Target, a protein from Photorhabdus luminescens subsp. laumondii TTO1, possibly one domain of a longer chain: MHNDKTDAYVKRFNQVFNYIERHLDEPLTLEQLSEVANFSRYHFHRQFANYCGIPVGRYIQLMRLKRASYLHYLNFVHEVATHELLTDIYLPLK
Starting binder, a nanobody: DVQLQESGGGLVQAGGSLRLSCAASGSIRSFFNVGWWRQAPGKEREFVARIILGSETDLADSVKGRFTISIDSAENTLALQMNRLKPEDTAVYYCFALDNGFYWGQGTQVTVSS

Predicted starting complex, target first:
């Protein structure tokens, strides 16, 4: 019984994470996400922060920045490929 | 898929210390947070400590002042230094990471004898 509570939250939040990833380029609201998790908006917001350590709004912002930064990195690597990459290829590492 | 593997668990007397380590298949600093949860028999898994965005630490009240969490970038490991251990710290300790979802290790047993 006690393990079911943590497992239930993990399963519901995995559904939320999947939903966020699929809809990252679209507006996302607390109402939509709480409905995906089948929680009230207040309960969802509180439990998301408890389990994730950051509010869901900040998580979404960070996911969007991470996607944008990855795309900028890919563009930067293509631009640098005509010259020389400054990273692991040339560094003497143990 | 992110894979996490804990090590460093064992048996220790009350008042003693242990250091847990968690190895990751990807760069630990790339996760939104990394940390430790624990589960005693018959109890819910509970939060212990985490590092948010590679810098901000968060510890459960029950372990503040006794546990320290850190990232070793050279070894790409997460560590939990546990000092002044108490019998109530007895649990399976799980490494976890948050990225596009929750990722958990298999756990390592810590047993604190009185």
């Amino acid at each position: 019984m006690h393990n079911d509570k943590t497992d239930a939250y993990v399963k519901r939040f995995n559904q939320v994470f999947n939903y966020i990833e699929r809809h990252l380029d679209e507006p996302l609201t607390l109402e939509q996400l709480s409905e995906v998790a089948n929680f009230s908006r207040y309960h969802f917001h509180r439990q998301f922060a408890n389990y994730c350590g950051i509010p869901v709004g900040r998580y979404i912002q960070l996911m969007r920045l991470k996607r944008a930064s990855y795309l900028h990195y890919l563009n930067f690597v293509h631009e640098v490929a005509t010259h020389e990459l400054l990273t692991d290829i040339y560094l003497p590492l143990k | 898929d992110v894979q996490l593997q804990e090590s460093g668990g064992g048996l220790v007397q009350a008042g003693g210390s242990l250091r847990l380590s968690c190895a990751a298949s990807g760069s630990i600093r790339s996760f939104f947070n990394v940390g430790w949860w624990r589960q005693a028999p018959g109890k819910e898994r509970e939060f212990v400590a985490r590092i948010i965005l590679g810098s901000e630490t968060d510890l459960a009240d029950s372990v503040k002042g006794r546990f320290t969490i850190s990232i070793d970038s050279a070894e790409n490991t997460l560590a939990l230094q546990m000092n002044r251990l108490k019998p109530e710290d007895t649990a399976v300790y799980y490494c976890f990471a948050l990225d596009n979802g929750f990722y958990w290790g298999q756990g390592t047993q810590v047993t604190v004898s009185s």

Both chains are numbered sequentially, so binder numbers follow no antibody scheme. The site on the target is built largely from helices. Val10, Phe13, Phe17, Tyr51, Cys52, Tyr59, Leu62 and Met63 give it a mostly apolar, partly aromatic character, while Lys5 and Lys66 add positive charge. The starting nanobody meets it with all three CDRs and some framework residues. In CDR3, Leu98 and Phe102 lie against the apolar residues, and Asp99 pairs with Lys66. In CDR1, Phe32 covers Tyr59, Leu62, Met63 and Lys66. Every structure and every ranking described here is a model's prediction, and none has been tested at the bench.

## Trial 1: L98S + N100F

Q: Two CDR3 positions change together. Leu98 becomes a small polar serine, and Asn100 becomes a large aromatic phenylalanine. How does the mutant compare with the starting design?

A: It is far inferior by the score, so the starting design remains the running best. There, Leu98 rests against the target's Phe17, Cys52 and Tyr59, while Asn100 makes only slight contact. The model settles on no reliable pose for the mutant, so its new contacts can't be read. Serine probably offers too little apolar surface here, but the two mutations aren't separated.

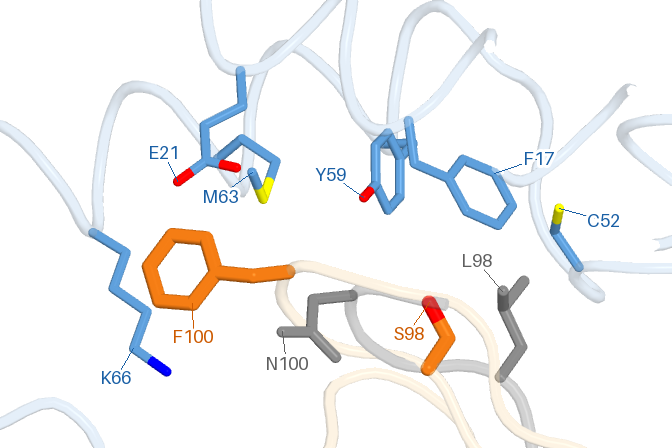
L98S and N100F in CDR3, with the old side chains gray, the new ones orange and target residues, including Phe17, Cys52 and Tyr59, blue. The close-ups each come from a single predicted structure, whose polar contacts are dashed; only those that persist from model to model count as bonds in the text.

## Trial 2: F32S

Q: Now a single mutation in CDR1 replaces the aromatic Phe32 with serine. What does the site make of it?

A: The mutant is inferior by the score, and the running best is unchanged. Phe32 lies across the target's Tyr59, Leu62, Met63 and Lys66. With serine the predicted pose is too uncertain to show what replaces those contacts. The likely reason is size and polarity: serine can't cover the apolar surface that a phenylalanine ring does.

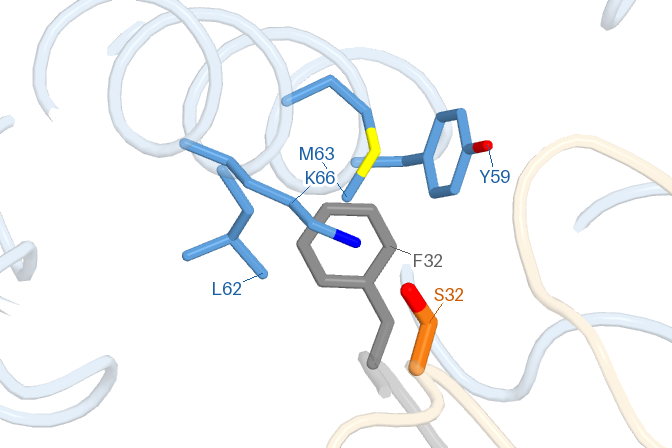
F32S in CDR1, facing Tyr59, Leu62, Met63 and Lys66 of the target.

## Trial 3: F32S + L53I + G101Q

Q: F32S returns with company: L53I in CDR2, a swap between apolar side chains of equal size, and G101Q in CDR3, which puts a long polar side chain where there was none. Where does this mutant rank?

A: It is inferior by the score, and the starting design still leads. Ser32 and Ile53 hold no lasting contact with the target, whereas Phe32 had its four partners and Leu53 had Leu62. Gln101 does gain hydrogen bonds to Asn14 and Asn18. Those polar gains perhaps don't repay the apolar contact lost, though the trial can't apportion the blame.

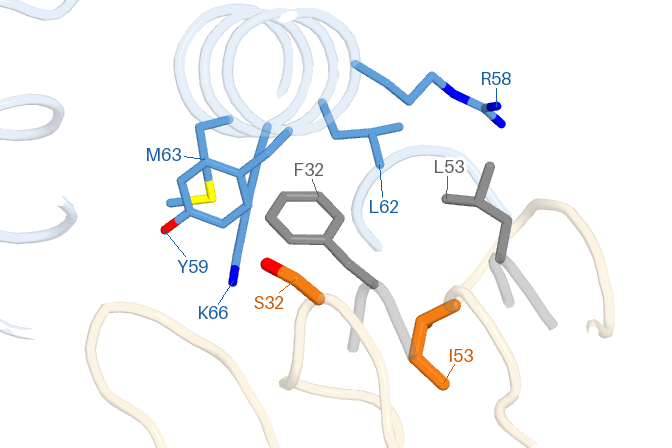
F32S and L53I, near Tyr59, Leu62, Met63 and Lys66 of the target.

## Trial 4: N33Y + L53E + F102Y

Q: One mutation falls in each CDR. Asn33 becomes a bulky tyrosine, Leu53 a negatively charged glutamate, and Phe102 gains a hydroxyl as tyrosine. Does the modelled interface improve or deteriorate?

A: It deteriorates badly, and the running best holds. Before the change, Asn33's side chain hydrogen-bonds to the backbone of Cys52, Leu53 touches Leu62, and Phe102 reaches Val10, Phe13, Phe17, Tyr51 and Cys52. No trustworthy pose emerges afterwards. A charged glutamate is plausibly a poor partner for apolar Leu62, but any of the three could be responsible.

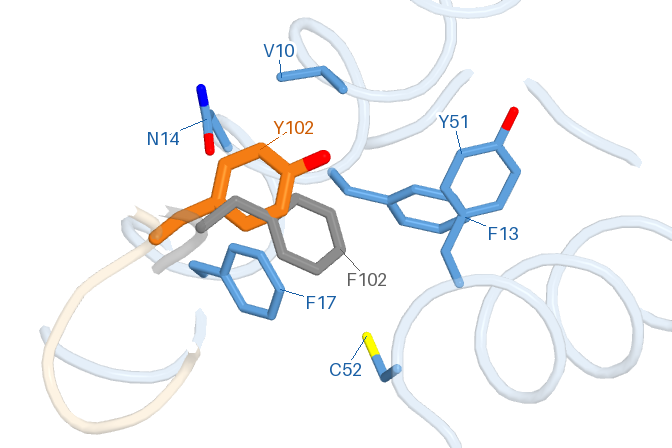
F102Y, with the mutant laid onto the pose of the running best, among Val10, Phe13, Phe17, Tyr51 and Cys52 of the target.

## Trial 5: R50H + L98K + N100H

Q: Arg50 in CDR2 becomes the shorter histidine, while in CDR3 Leu98 becomes a charged lysine and Asn100 a histidine. What is the verdict?

A: By the score this mutant is far inferior, leaving the starting design in front. Arg50's side chain had bonded to the backbone of Asn50 and touched Gly53, and Leu98 had its contacts with Phe17, Cys52 and Tyr59. The model offers no dependable replacement for any of them. Lysine's charge probably suits that apolar setting poorly, yet the combination leaves each mutation's share unknown.

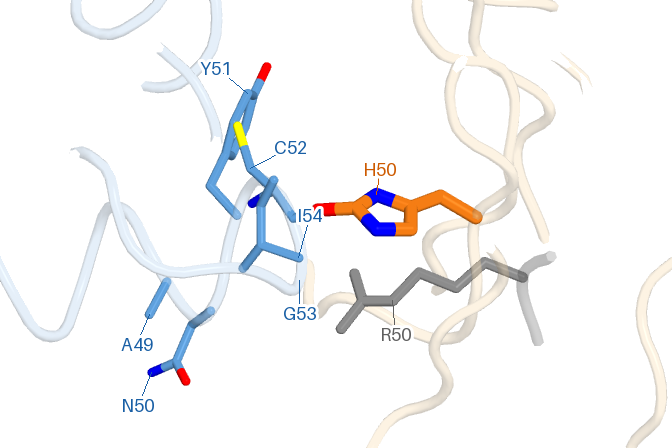
R50H in CDR2, beside Asn50, Cys52 and Gly53 of the target.

## Trial 6: F102I

Q: Phe102 in CDR3 changes alone, from an aromatic ring to a smaller, branched isoleucine. Which side chain does the model prefer?

A: Isoleucine, by a wide margin: the mutant is far superior by the score and becomes the running best. Yet its contacts shrink. Phe102 touched Val10, Phe13, Phe17, Tyr51 and Cys52, while Ile102 keeps only Phe17 and Cys52. The contact list therefore doesn't explain the gain. A smaller apolar side chain may simply fit more comfortably, which is an inference.

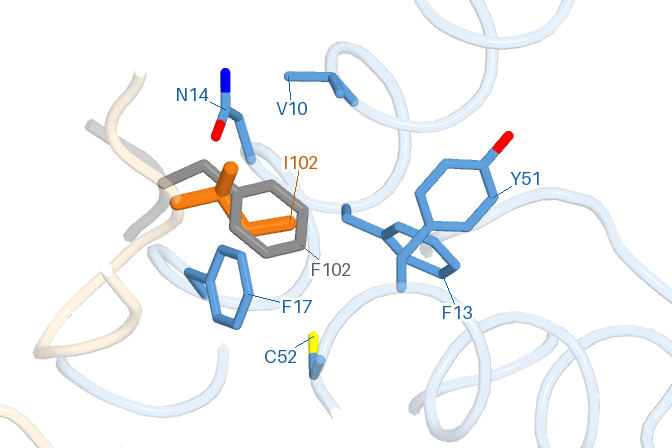
F102I in CDR3, among Val10, Phe13, Phe17, Tyr51 and Cys52 of the target.

## Trial 7: S30T + N33R + L53K

Q: With Ile102 in place, S30T and N33R alter CDR1 and L53K alters CDR2. Two of the three bring in positive charge. How does the new running best respond?

A: The mutant is far inferior by the score, and the design with Ile102 stays ahead. Ser30 had no lasting contact to lose, but Asn33 had its hydrogen bond to the Cys52 backbone and Leu53 its contact with Leu62. The mutant's pose is too unsure to read. Lysine's charge is probably unwelcome against Leu62, though no single mutation can be singled out.

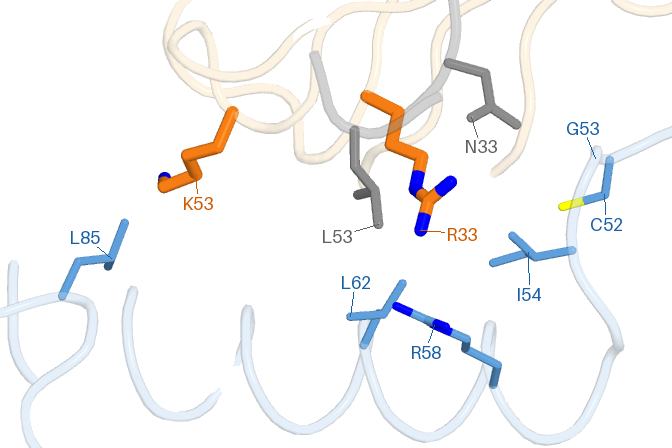
N33R and L53K, near Cys52, Gly53 and Leu62 of the target.

## Trial 8: L53I + D99R + I102F

Q: L53I reappears in CDR2. In CDR3, D99R reverses a charge and I102F restores the original phenylalanine. What follows?

A: The modelled interface deteriorates greatly, and the running best survives. Phe102 recovers all five of its old partners, so more contact doesn't mean a better ranking. Ile53 loses Leu62. Arg99 keeps the backbone hydrogen bond to Tyr59 but not Asp99's salt bridge with Lys66. Two positive charges would tend to repel there, a plausible but unisolated cause.

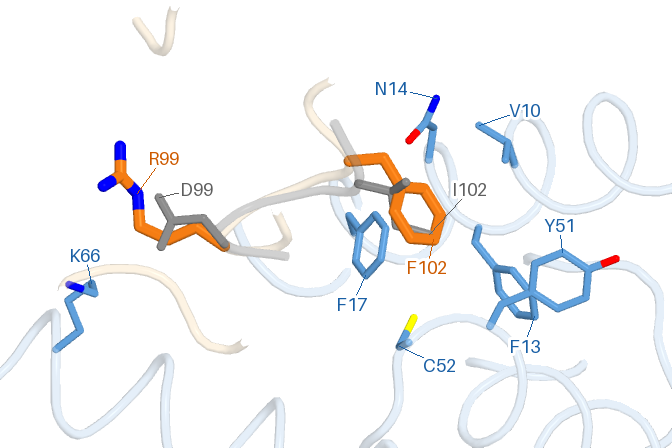
D99R and I102F in CDR3, near Phe17, Tyr51, Cys52 and Lys66 of the target.

## Trial 9: L53I + D99S

Q: L53I is tried again, this time with D99S, which turns the CDR3 aspartate into a small neutral serine. Does the pair help or hurt?

A: It helps: the mutant is superior by the score and becomes the running best. Ile53 gives up Leu62, and Ser99 gives up the salt bridge with Lys66. However, the backbone hydrogen bond from position 99 to Tyr59 survives, and the binder's Phe96 now touches Tyr51. That new aromatic contact may compensate for the losses, but neither mutation can claim the credit alone.

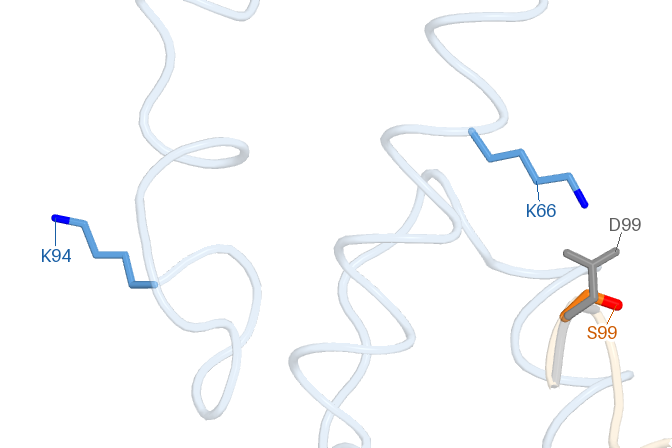
D99S in CDR3, with Lys66 and Lys94 of the target.

## Trial 10: E56G + S99R + I102F

Q: Three positions move from the new running best: E56G in CDR2, then S99R and I102F in CDR3. Where does the mutant land?

A: Far below, as it is far inferior by the score and isn't carried forward. Phe102 again gains Val10, Phe13 and Tyr51, but loses Cys52. Arg99 has only a faint touch on Tyr59 in place of the backbone hydrogen bond. Elsewhere, Phe32 loses Lys66 and Glu44 loses Lys5. Arginine's size and charge may disturb this region, though I102F is an equally open suspect.

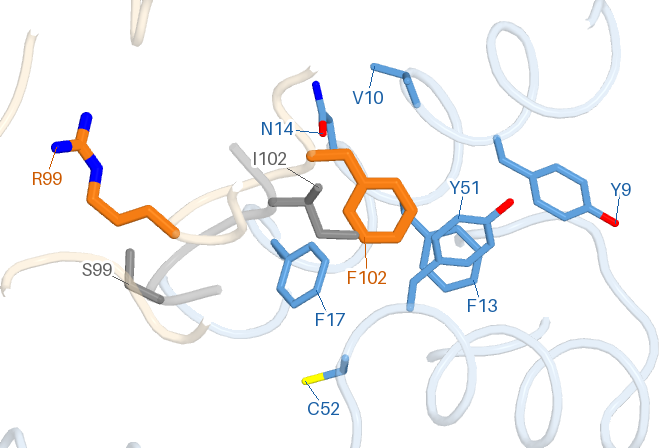
S99R and I102F in CDR3, near Val10, Phe13, Phe17 and Tyr51 of the target.

## Trial 11: E56G

Q: Next E56G stands alone, removing a charged side chain from CDR2. Does the target notice?

A: Hardly: the mutant is level with the running best by the score, and the existing design is kept. Neither Glu56 nor Gly56 makes lasting contact with the target. A position this detached from the interface plausibly has little influence on predicted binding.

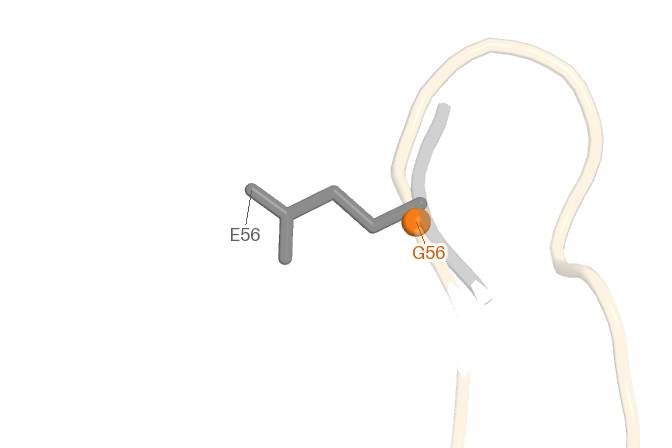
E56G in CDR2, where no target residue is close enough to be drawn.

## Trial 12: I52S + L98V + I102T

Q: Three apolar side chains are trimmed or made more polar: I52S in CDR2, with L98V and I102T in CDR3. Can the interface absorb it?

A: Not in the model, where the mutant is far inferior by the score and the running best stands. Ile52 had only light contact with Gly53 and Ile54, but Leu98 met Phe17, Cys52, Ile54 and Tyr59, and Ile102 met Phe17 and Cys52. No firm pose shows what remains. Lost apolar surface is a reasonable suspicion, shared among all three.

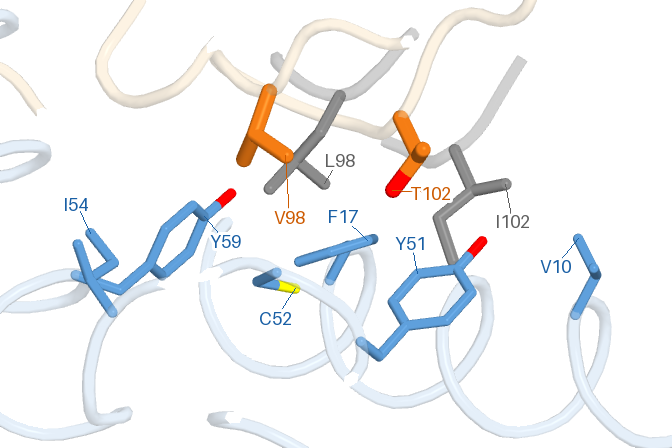
L98V and I102T in CDR3, near Phe17, Cys52, Ile54 and Tyr59 of the target.

## Trial 13: I52R

Q: Ile52 alone now becomes arginine, long and positively charged. What does CDR2 gain or lose?

A: Overall, neither: the mutant is on a par with the running best by the score and doesn't replace it. Arg52's side chain hydrogen-bonds to the backbone of Gly53 and lies against Ile54, and Ile53 regains Leu62. Against that, Phe96 loses Tyr51. These gains and losses may roughly cancel.

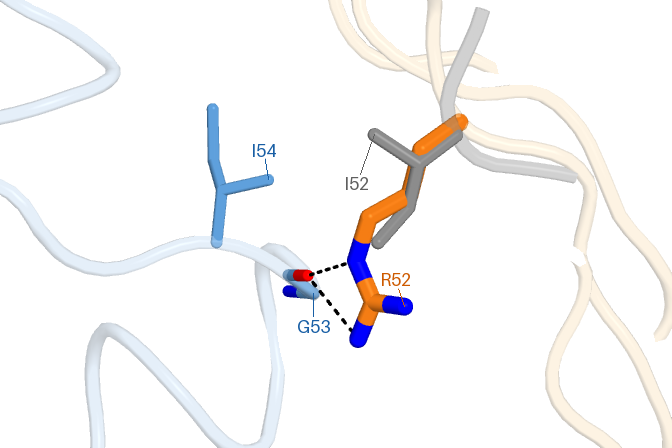
I52R in CDR2, with the old binder laid onto the new pose, beside Gly53 and Ile54 of the target.

## Trial 14: N33Y + L98W

Q: Two larger aromatic side chains arrive together, N33Y in CDR1 and L98W in CDR3. Is there room?

A: Apparently not, since the mutant is far inferior by the score and the running best remains. Asn33 loses its readable bond to the Cys52 backbone, and Leu98 its place against Phe17, Cys52, Ile54 and Tyr59, because the model commits to no pose. Excess bulk is the natural inference, at one position or both.

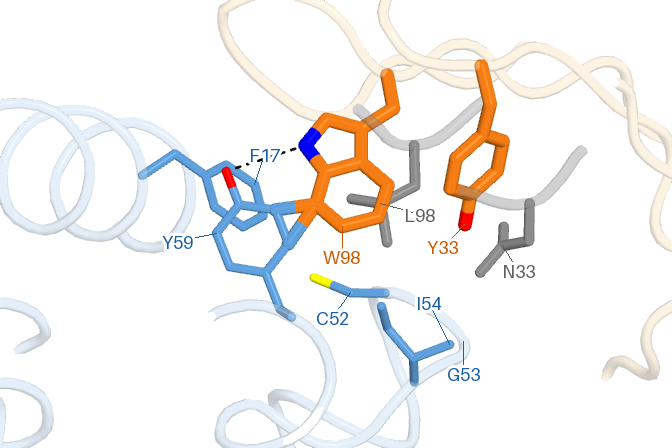
N33Y and L98W, near Phe17, Cys52, Ile54 and Tyr59 of the target.

## Trial 15: L98F

Q: Leu98 changes by itself to phenylalanine, which is still apolar but larger and aromatic. Is that close enough?

A: No, the modelled interface deteriorates greatly, and Leu98 is retained. Phe98 still touches Phe17, Cys52 and Tyr59, losing only Ile54. The wider damage is elsewhere: Glu44 loses Lys5, Arg45 loses Thr6, and the backbone of Ser99 loses its hydrogen bond to Tyr59. The larger ring probably unsettles its surroundings.

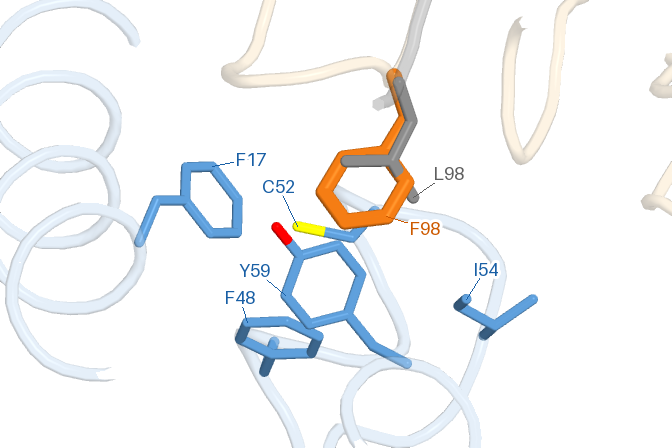
L98F in CDR3, near Phe17, Cys52, Ile54 and Tyr59 of the target.

## Trial 16: R29F + I52Y + D58N

Q: R29F in CDR1 joins I52Y and D58N in CDR2. What does this trio do?

A: It is superior by the score and becomes the running best. Positions 29 and 58 make no lasting contact before or after. Tyr52 turns Ile52's light touch into fuller contact with Gly53 and Ile54, plus a side-chain hydrogen bond to the Gly53 backbone. Tyrosine's ring and hydroxyl suit both roles, so I52Y is the likeliest contributor, but no mutant isolates it.

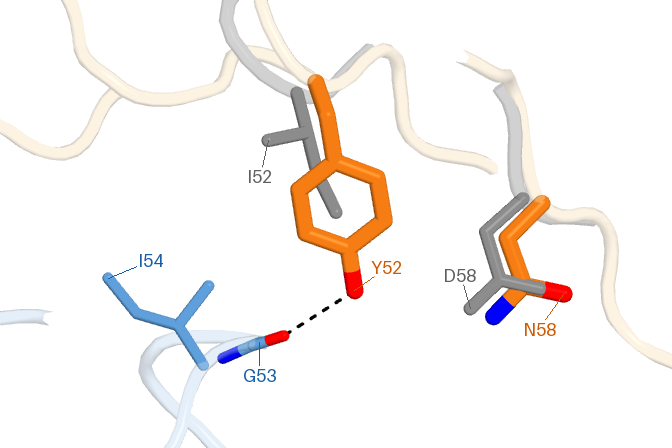
I52Y and D58N in CDR2, near Gly53 and Ile54 of the target.

## The final design

The last mutant is the best overall, and by the score it is far superior to the starting design. It carries R29F, I52Y, L53I, D58N, D99S and F102I.

Final binder: DVQLQESGGGLVQAGGSLRLSCAASGSIFSFFNVGWWRQAPGKEREFVARIYIGSETNLADSVKGRFTISIDSAENTLALQMNRLKPEDTAVYYCFALSNGIYWGQGTQVTVSS

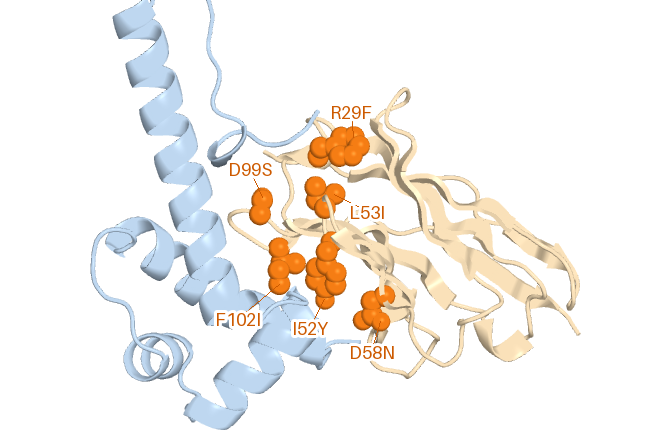
The whole final complex, with the target pale blue, the binder pale orange and the changed side chains as orange spheres.

## What this target wants from a binder

Q: Which positions carry the predicted interface, and what should each hold?

A: The predictions most clearly favor leucine at 98, against Phe17, Cys52, Ile54 and Tyr59. Phenylalanine alone fails there, and serine, lysine, valine and tryptophan all fail in combinations. At 102 they favor isoleucine. It beats phenylalanine directly, while tyrosine and threonine appear only in losing groups. Position 32 wants a large aromatic such as phenylalanine over Tyr59, Leu62 and Met63, since serine alone ranks lower.

Other preferences are less certain. Asn33, bonded to the Cys52 backbone, is worth keeping, as every group that replaces it with tyrosine or arginine loses. Position 99 accepts serine alongside L53I, so the salt bridge with Lys66 isn't essential, while arginine there appears only in losing groups. At 52, tyrosine looks promising beside Gly53 and Ile54, and arginine is neutral. Isoleucine at 53 is tolerated in a winning pair, whereas charged replacements occur only in losing groups. Position 56 seems free to vary.

The broad advice is to match apolar surface with apolar side chains of the right size, to avoid extra bulk or charge in the middle of CDR3, and not to judge a mutation by its number of contacts.